# Tuning an antibody against a Pseudomonas phage head morphogenesis protein

The target is a phage head morphogenesis domain-containing protein from Pseudomonas, possibly just one domain of it. Its site joins an acidic helical stretch to a lysine-bearing one near the C terminus, with hydrophobic side chains in both.

Target sequence: MRIRKLQNDIADSERLGMQVKFMHLSALTPTSREQHIERHGELFTGQQMLDWWAEGDNRVRCRCACTPVLLDRQGKPMTPDLIANAKQALKAFKLS

Starting antibody Fv: VH: QVQLVESGPEMRKPGESLKISCKTSGYKFTVYYLAWVRQLPGKGLQWMGIIDTDDSEARYHPSVQGHVTMSTDSSLTTAYLQWSSLKASDTGIYYCARRNLALRYSKNFRSWGQGTLVTVSS VL: DIQLTQSPDSLAVSLGERATINCKSSQSLLNSRYGKDALAWYQHKSGQPPKLLFFWASTRLSGVSDRFSGSGSGTDFTLTIDNLQAEDVALYYCQHSLSENHNFGQGTKLEIK

Here is the predicted structure of the unmutated complex.
Amino acid sequence: MRIRKLQNDIADSERLGMQVKFMHLSALTPTSREQHIERHGELFTGQQMLDWWAEGDNRVRCRCACTPVLLDRQGKPMTPDLIANAKQALKAFKLS
Amino acid sequence: QVQLVESGPEMRKPGESLKISCKTSGYKFTVYYLAWVRQLPGKGLQWMGIIDTDDSEARYHPSVQGHVTMSTDSSLTTAYLQWSSLKASDTGIYYCARRNLALRYSKNFRSWGQGTLVTVSS
Amino acid sequence: DIQLTQSPDSLAVSLGERATINCKSSQSLLNSRYGKDALAWYQHKSGQPPKLLFFWASTRLSGVSDRFSGSGSGTDFTLTIDNLQAEDVALYYCQHSLSENHNFGQGTKLEIK
């Protein structure tokens, strides 16, 4: 779990005045928990990500990651392919 | 608590339209496929098809292809099954079911709606 | 498309005896990614939705009586109910999950003799 990287990314986005959300990435493996898979490809604020990692045992033995996604002035992702690729990986996992 | 709650019993005449619903709760709607399964009088369970709740891509069993339409509304976390023109032979019980992820459960169906009785008669 | 054929279509078994239901697939149900057979068993009682009993052919779902067992591999599968009880009267179905047309077997009606 890379909570320190997430904290740094949040701090960097605030310092630089950037609009950002964070995409949750599950490892999508047979040992992945369903509640972690349900977040795959979804966007959250930095605080939402931190709060979720602090709940229960969400960070225990989790191989999940998150990646920053920049937003335009309308709040739309500037990297739609990144999100589309994550969604495609999830669909492939659902069909496996 | 995963829950699938289907709409109530329906009575129709042949040729009429019908749309029944399966309201879901307790999980992320777009992550799991939803399926429809029916039981006609004196028959066993019959697979009708399955829909990806994320992009609304549906696959129909050949016996119902062109006769029924599956759809979803993610804002209502609801799946639908509809007919533009019912036949008397559509009389039966219609179940929705959530497909498990292949991880532990082999893409089978652990969570089911309670069933919707559809009666089509003159 | 994968077809499942159950036998018998119906059977009557005395209380306390053993019921055996067979399911044969038109092709192997082995899921190569997981190394397990993609076959499930369901119980369906009137007025209730179908109830999942087994998945991966022989893995019993939590809450299903240990009187029930699933076995077999490849194309031939068996559901066995030992010490038959009155509450076991139902229709029983196999279903595969190897493709997106999850066909059921035609069903087996179990009655008390």
């Amino acid at each position: 779990m890379r909570i320190r990287k997430l904290q740094n990314d949040i701090a960097d986005s605030e310092r630089l005045g950037m609009q950002v959300k964070f995409m949750h990435l599950s490892a999508l493996t047979p040992t992945s928990r369903e509640q972690h898979i349900e977040r795959h490809g979804e966007l959250f604020t930095g605080q939402q990500m931190l709060d979720w990692w602090a709940e229960g045992d969400n960070r225990v033995r989790c191989r999940c990651a998150c990646t920053p996604v920049l937003l335009d002035r309308q709040g739309k992702p500037m990297t739609p392919d990144l999100i589309a690729n994550a969604k495609q990986a999830l669909k492939a996992f659902k069909l496996s | 608590q995963v829950q699938l709650v289907e709409s109530g019993p329906e009575m129709r005449k042949p040729g009429e339209s019908l749309k029944i619903s399966c309201k879901t709760s307790g999980y992320k709607f777009t992550v799991y496929y939803l399926a429809w399964v029916r039981q006609l009088p004196g028959k066993g369970l019959q697979w009708m098809g399955i829909i990806d709740t994320d992009d609304s891509e549906a696959r129909y069993h050949p016996s119902v292809q062109g006769h029924v339409t599956m759809s979803t509304d993610s804002s209502l976390t609801t799946a639908y099954l509809q007919w533009s023109s019912l036949k008397a032979s559509d009389t039966g019980i219609y179940y929705c079911a959530r497909r498990n992820l292949a991880l532990r459960y082999s893409k089978n169906f652990r969570s089911w709606g309670q069933g919707t009785l559809v009666t089509v008669s003159s | 498309d994968i077809q499942l054929t159950q036998s018998p279509d119906s059977l009557a078994v005395s209380l306390g005896e053993r019921a055996t239901i067979n399911c044969k697939s038109s092709q192997s149900l082995l899921n190569s990614r997981y190394g397990k057979d993609a076959l499930a068993w369901y119980q369906h009682k009137s007025g209730q939705p179908p109830k999942l009993l087994f998945f991966w052919a022989s893995t019993r779902l939590s809450g299903v009586s240990d009187r029930f067992s699933g076995s077999g591999s490849g194309t031939d599968f068996t559901l066995t109910i030992d010490n038959l009880q009155a509450e076991d009267v139902a229709l029983y179905y196999c279903q595969h999950s190897l493709s997106e047309n999850h066909n059921f077997g035609q069903g087996t009606k179990l009655e008390i003799k």

All structures here, and all verdicts on whether a swap helps, hurts or leaves binding alone, are computed rather than measured. HC and LC mark the antibody's heavy and light chains, and residues with no chain label belong to the target. Numbering is sequential along each chain. Each round modifies the parent sequence, meaning the best design so far.

## The heavy-chain loops across both helices

Round 1 swaps HC D to S at position 54, R to F at 99 and L to S at 101. When these enter the parent sequence, predicted binding declines sharply. In the parent, HC L101 rests against I37 and K94, HC R99 hydrogen-bonds to the K94 backbone, and HC D54 only grazes the target. Serine offers little hydrophobic surface and phenylalanine cannot donate that bond. Either could matter, but the variant has no reliable pose to inspect.

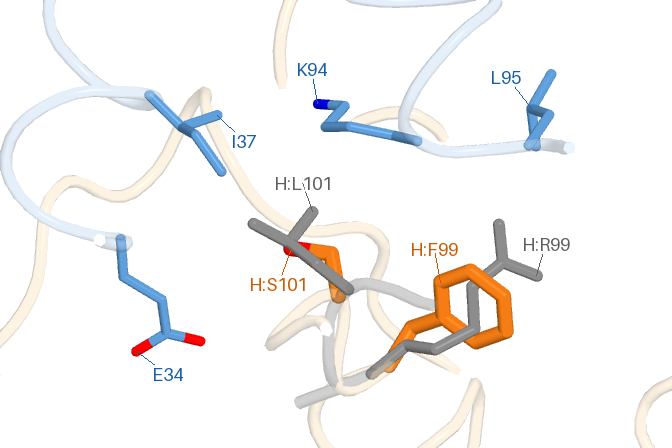
HC L to S at 101 and R to F at 99 with target E34, I37, K94 and L95; old side chains are gray, new ones orange and target residues blue. Throughout, dashed lines are the polar contacts of just the one model drawn; a bond that most other predictions lack is treated as absent in the text.

Round 2 swaps HC V to L at position 31, D to E at 52 and L to I at 103. The predicted effect on binding is strongly unfavorable. Originally HC V31 leans on E38, HC D52 forms salt bridges with K91 and K94, and HC L103 lies against P30, I37 and F93. The variant cannot be placed confidently. Since each swap keeps its chemical class, length or branching probably matters somewhere among them.

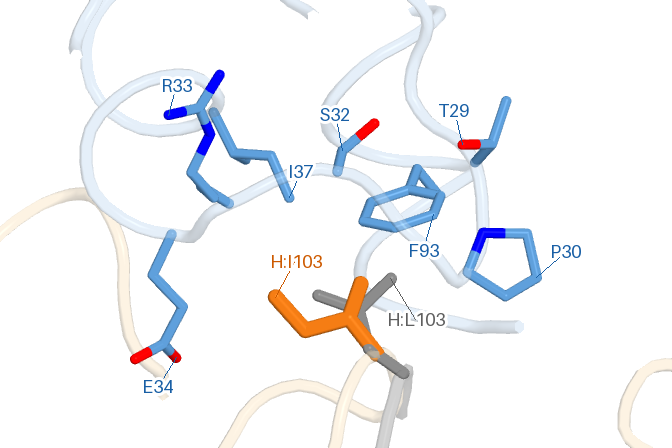
HC L to I at 103, with target residues including P30, I37 and F93.

Round 3 swaps HC Y to F at position 33, HC R to Y at 99 and LC R to K at 33. If these were made, binding would probably be about the same. HC F33 still covers K94 and L95, and LC K33 still hydrogen-bonds to S96. HC Y99 gives up the bond to the K94 backbone, and other contacts around K94 rearrange, so that arginine seems dispensable in this setting.

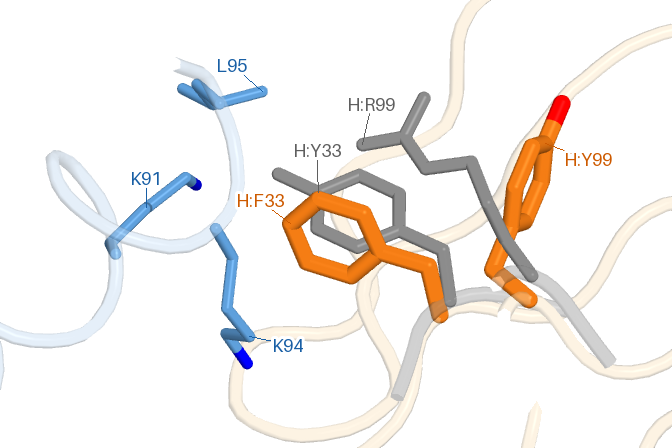
HC Y to F at 33 and R to Y at 99, with target K91, K94 and L95.

## The light-chain rim and the central packing

Round 4 swaps HC R to H at position 98 and LC Y to R at 34. With both introduced, predicted binding holds steady. LC Y34 sits against P30 and hydrogen-bonds to S96, whereas arginine merely brushes them. HC H98 loses a marginal touch on E34. A new backbone hydrogen bond between HC V31 and K94 may offset the losses.

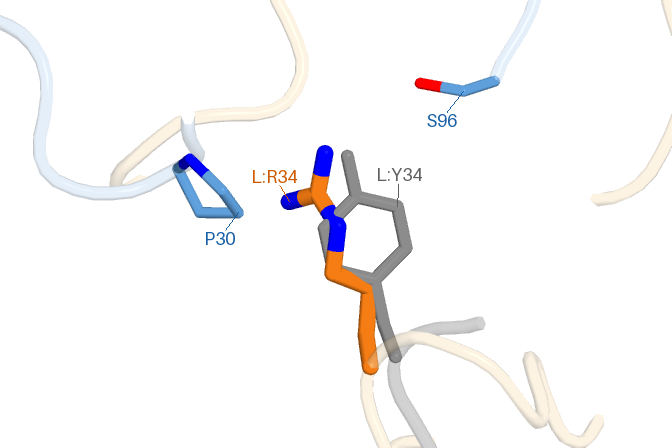
LC Y to R at 34, beside target P30 and S96.

Round 5 swaps HC Y to F at position 33, HC R to S at 110 and LC R to K at 33. The computed effect is essentially nil. The ring at HC 33 meets K94 and L95 with or without its hydroxyl, suggesting that the ring does the work. LC K33 keeps the hydrogen bond to S96, though not the packing, and neither residue at HC 110 steadily touches the target.

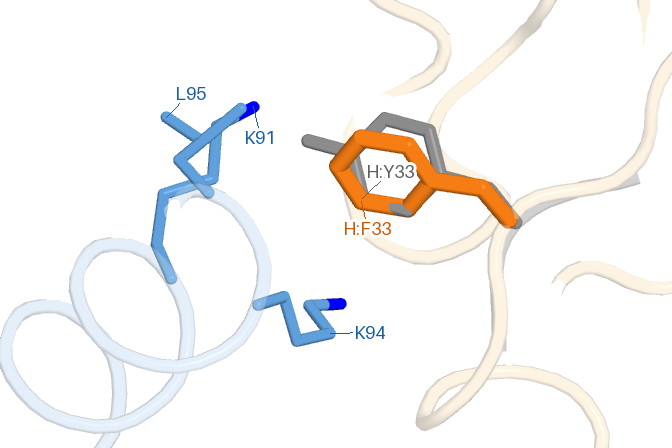
HC Y to F at 33, with target K91, K94 and L95.

Round 6 swaps HC Y to L at position 33, HC L to N at 101 and LC Y to F at 34. Were these made, binding would probably be compromised. They remove the ring over K94 and L95, put a polar amide where leucine meets I37, and delete the hydroxyl available to S96. With no trustworthy pose, these possible costs cannot be separated.

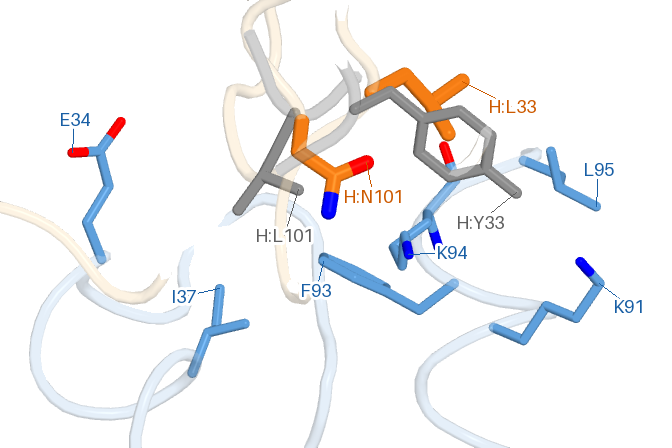
HC L to N at 101 and Y to L at 33, with target residues including I37, K94 and L95.

Round 7 swaps HC Y to N at position 32 and L to H at 101. When both go in, predicted binding falls steeply, and no dependable pose emerges. In the parent, HC Y32 lies along E34 and E38 and hydrogen-bonds to E38, a reach the shorter asparagine probably lacks. Every polar replacement of HC L101 so far accompanies a decline, which suggests a need for hydrophobicity, although none is tested alone.

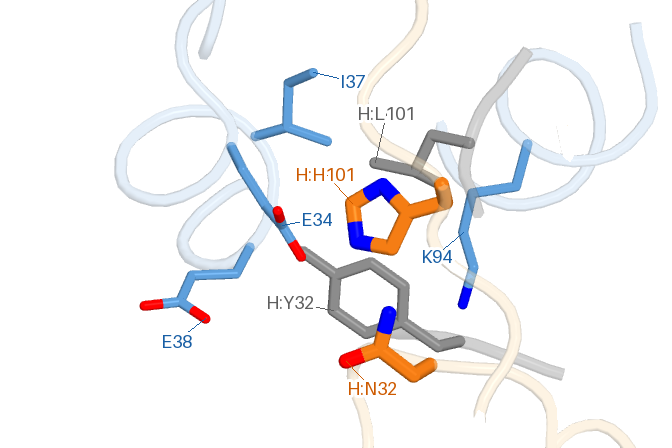
HC L to H at 101 and Y to N at 32, with target E34, I37, E38 and K94.

Round 8 swaps HC Y to F at position 33, R to F at 99 and L to V at 103. The expected effect on binding is neutral. The smaller HC V103 lets go of I37 but keeps P30 and F93. HC F33 holds its place, while HC F99 only skims K94. HC D52 loses its salt bridge to K94, but new packing of HC D52 on K91 and HC R59 on L95 may compensate.

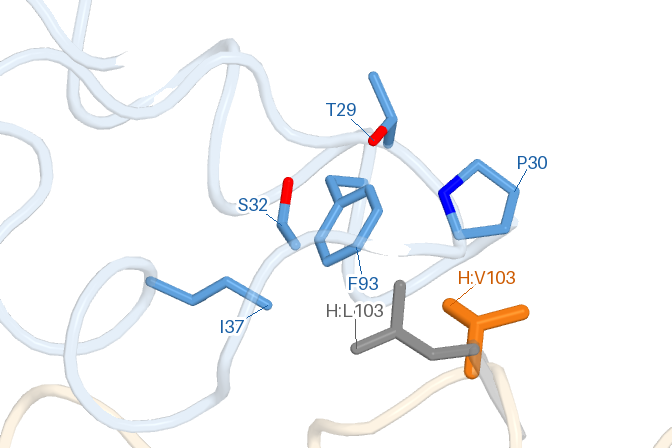
HC L to V at 103, with target residues including P30, I37 and F93.

Round 9 swaps HC Y to F at position 27 and R to F at 99. If these were made, binding would probably suffer badly. The variant has no convincing pose. Because HC F99 is tolerated in round 8, suspicion falls on HC 27 or on the combination. HC Y27 hardly reaches E38, so its target contacts do not explain the drop.

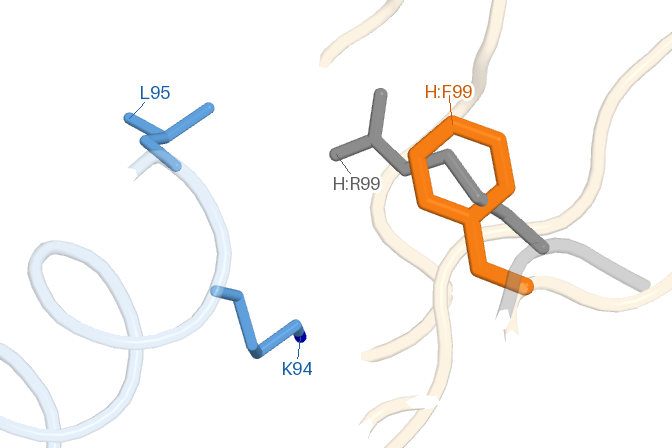
HC R to F at 99, beside target K94 and L95.

## The charged patches and the target's tail

Round 10 swaps HC D to E at position 55 and LC R to F at 33. Once they are introduced, predicted binding declines sharply. The parent pairs HC D55 with K91 and hydrogen-bonds LC R33 to S96. A longer acid may misplace the charge, and phenylalanine has no donor for S96, but the variant's placement is too uncertain to check either idea.

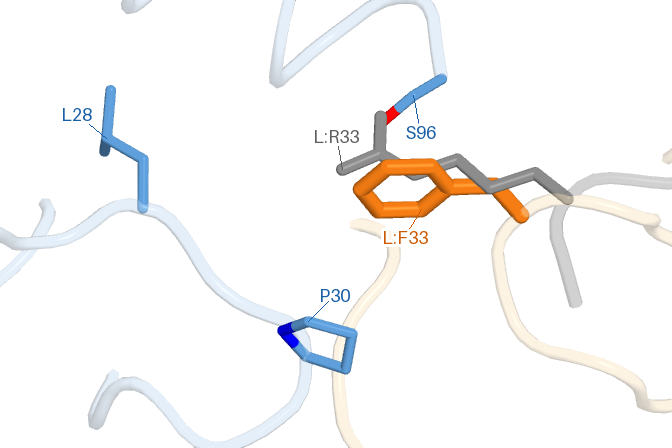
LC R to F at 33, with target L28, P30 and S96.

Round 11 swaps HC V to D at position 31, HC L to A at 103 and LC R to T at 33. The modelled effect is very unfavorable, again without a reliable pose. Aspartate plausibly repels E38, where valine had packed. Alanine would cover little of P30, I37 and F93, and threonine may fall short of S96. The starting design remains the parent sequence.

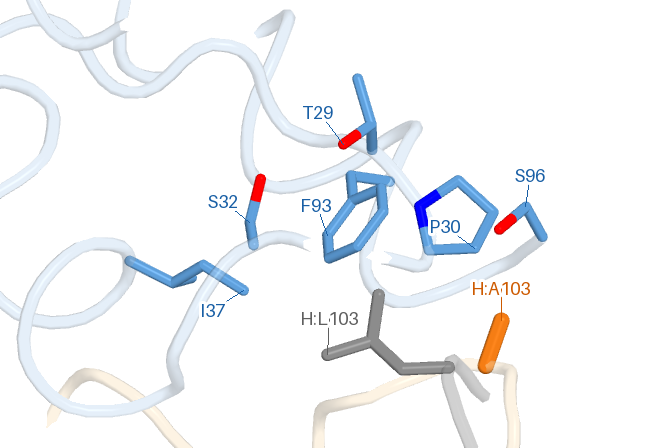
HC L to A at 103, laid onto the parent's pose, with target residues including P30, I37 and F93.

Round 12 swaps HC Y to F at position 33, HC Y to R at 105 and LC E to Q at 100. If these were made, binding would probably improve, and all three are carried forward. HC Y105 has no lasting contact, but arginine lies against P30 and F93 and hydrogen-bonds to S96 and the F93 backbone. Its long aliphatic stem and polar tip suit this mixed surface. HC L103 loses its packing, while HC L101 gains F93 and HC A102 gains E34. Contacts at HC 33 and LC 100 are unchanged, so HC R105 is a plausible contributor, though it is not isolated.

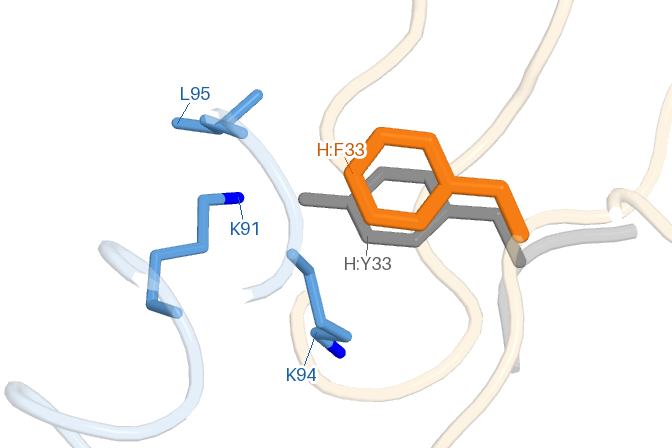
HC Y to F at 33, shown with target K91, K94 and L95.

## Around the P30 loop and the acidic helix

Round 13 swaps HC R to Y at position 104, HC R to T at 110 and LC R to K at 33. When these are introduced, predicted binding improves, and the variant becomes the parent sequence. HC Y104 settles against P30 and T31, where arginine made no stable contact, and aromatic rings generally pack well on proline. HC 110 stays out of contact and LC K33 loosens from S96. The added packing may explain the gain, but the result belongs to all three swaps.

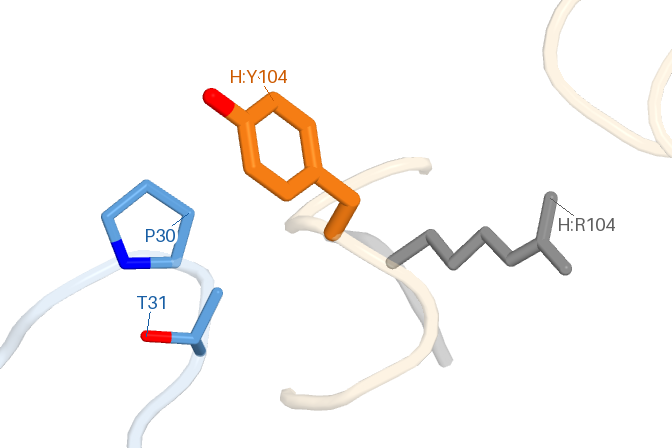
HC R to Y at 104, beside target P30 and T31.

Round 14 swaps HC K to L at position 28 and LC Y to F at 34. The predicted effect is unfavorable. HC L28 still touches E38 and E42 but cannot form lysine's salt bridge with E42. LC F34 keeps P30 but loses the hydrogen bond to S96, and HC Y104 slips off P30. Nonpolar contact seems an incomplete substitute at one or both edges.

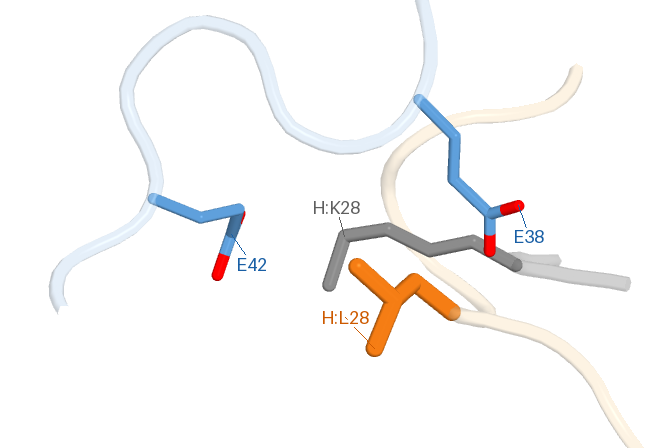
HC K to L at 28, with target E38 and E42.

Round 15 swaps HC A to T at position 58 and A to G at 102. With these made, binding would probably be improved, and both join the parent sequence. HC G102 loses alanine's packing on E34 but keeps the backbone hydrogen bond, and HC L101 now rests on E34. Removing the methyl may let the loop settle closer. HC 58 has no steady contact either way, though an indirect effect is possible.

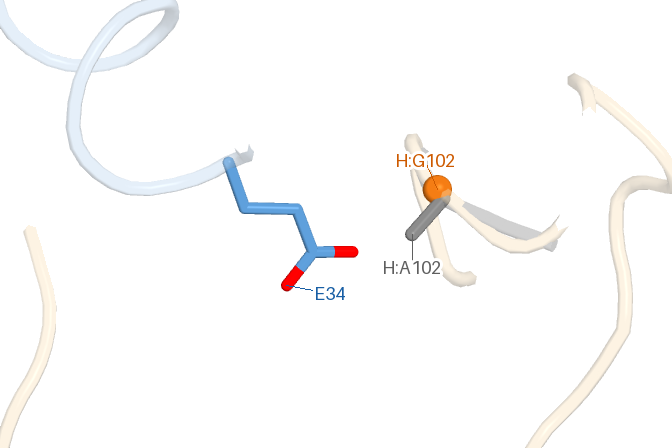
HC A to G at 102, beside target E34.

Round 16 swaps HC Y to G at position 27 and T to P at 30. When both enter, predicted binding drops steeply, leaving no credible pose. The parent's HC T30 backbone hydrogen-bonds to K94, while HC Y27 only grazes E38. Proline restricts the backbone and glycine removes a large ring, so a distorted loop is a reasonable guess.

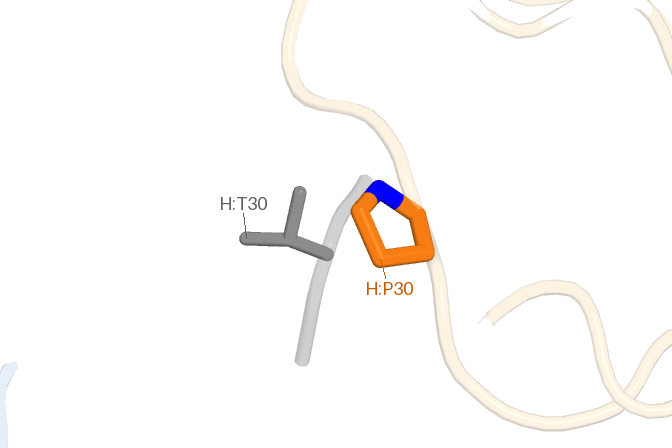
HC T to P at 30, with no target residue near enough to draw.

Round 17 swaps HC Y to R at position 104, HC K to S at 107 and LC Y to F at 34. The computed effect is strongly unfavorable. HC R104 abandons P30 and T31, and HC S107 loses lysine's packing and hydrogen bond to the S96 backbone. LC F34 keeps P30 but no longer bonds to S96. Loosening the loop and the tail together probably accounts for the size of the loss.

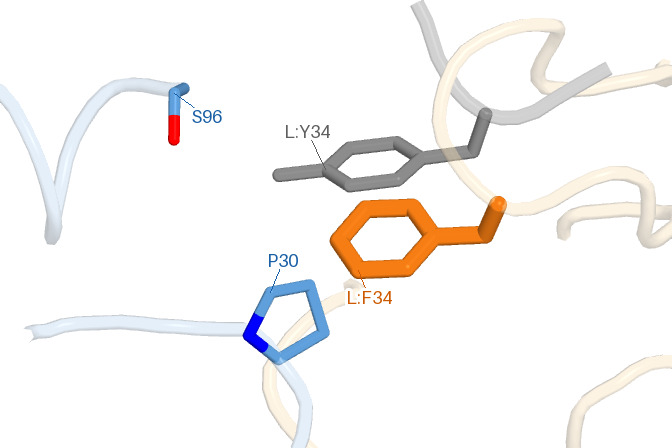
LC Y to F at 34, with target P30 and S96.

## The whole interface

The best design comes from round 15. It is predicted to bind far better than the start, with moderate confidence in its modelled interface. It carries HC F33, T58, G102, Y104, R105 and T110, plus LC K33 and Q100.

Final sequence: VH: QVQLVESGPEMRKPGESLKISCKTSGYKFTVYFLAWVRQLPGKGLQWMGIIDTDDSETRYHPSVQGHVTMSTDSSLTTAYLQWSSLKASDTGIYYCARRNLGLYRSKNFTSWGQGTLVTVSS VL: DIQLTQSPDSLAVSLGERATINCKSSQSLLNSKYGKDALAWYQHKSGQPPKLLFFWASTRLSGVSDRFSGSGSGTDFTLTIDNLQAEDVALYYCQHSLSQNHNFGQGTKLEIK

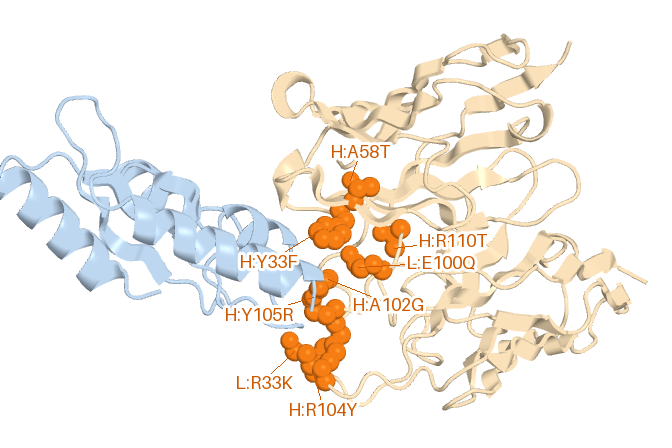
The final complex, with the target pale blue, the binder pale orange and side chains that differ from the start as orange spheres.

The predictions favor complementary charges around a hydrophobic center. The acids HC D52, D55 and E57 face the target's K91, with HC D52 also reaching K94, while the bases HC K28 and HC R98 pair with E42 and E34. Between them, the favored residues are leucine at HC 101, valine at HC 31, tyrosine at HC 32 and an aromatic ring at HC 33, with glycine at HC 102 offering its backbone to E34.

Around P30, F93 and S96, the predictions favor rings and long hydrogen-bond donors: HC Y104, HC R105, HC K107 and LC Y34. They disfavor polar residues at HC 101, an acid facing E38, glycine at HC 27 with proline at HC 30, and stripping the donors from S96. Even lengthening the acids at HC 52 or HC 55 accompanies large predicted losses. Because every round combines swaps, each single-position preference remains an inference.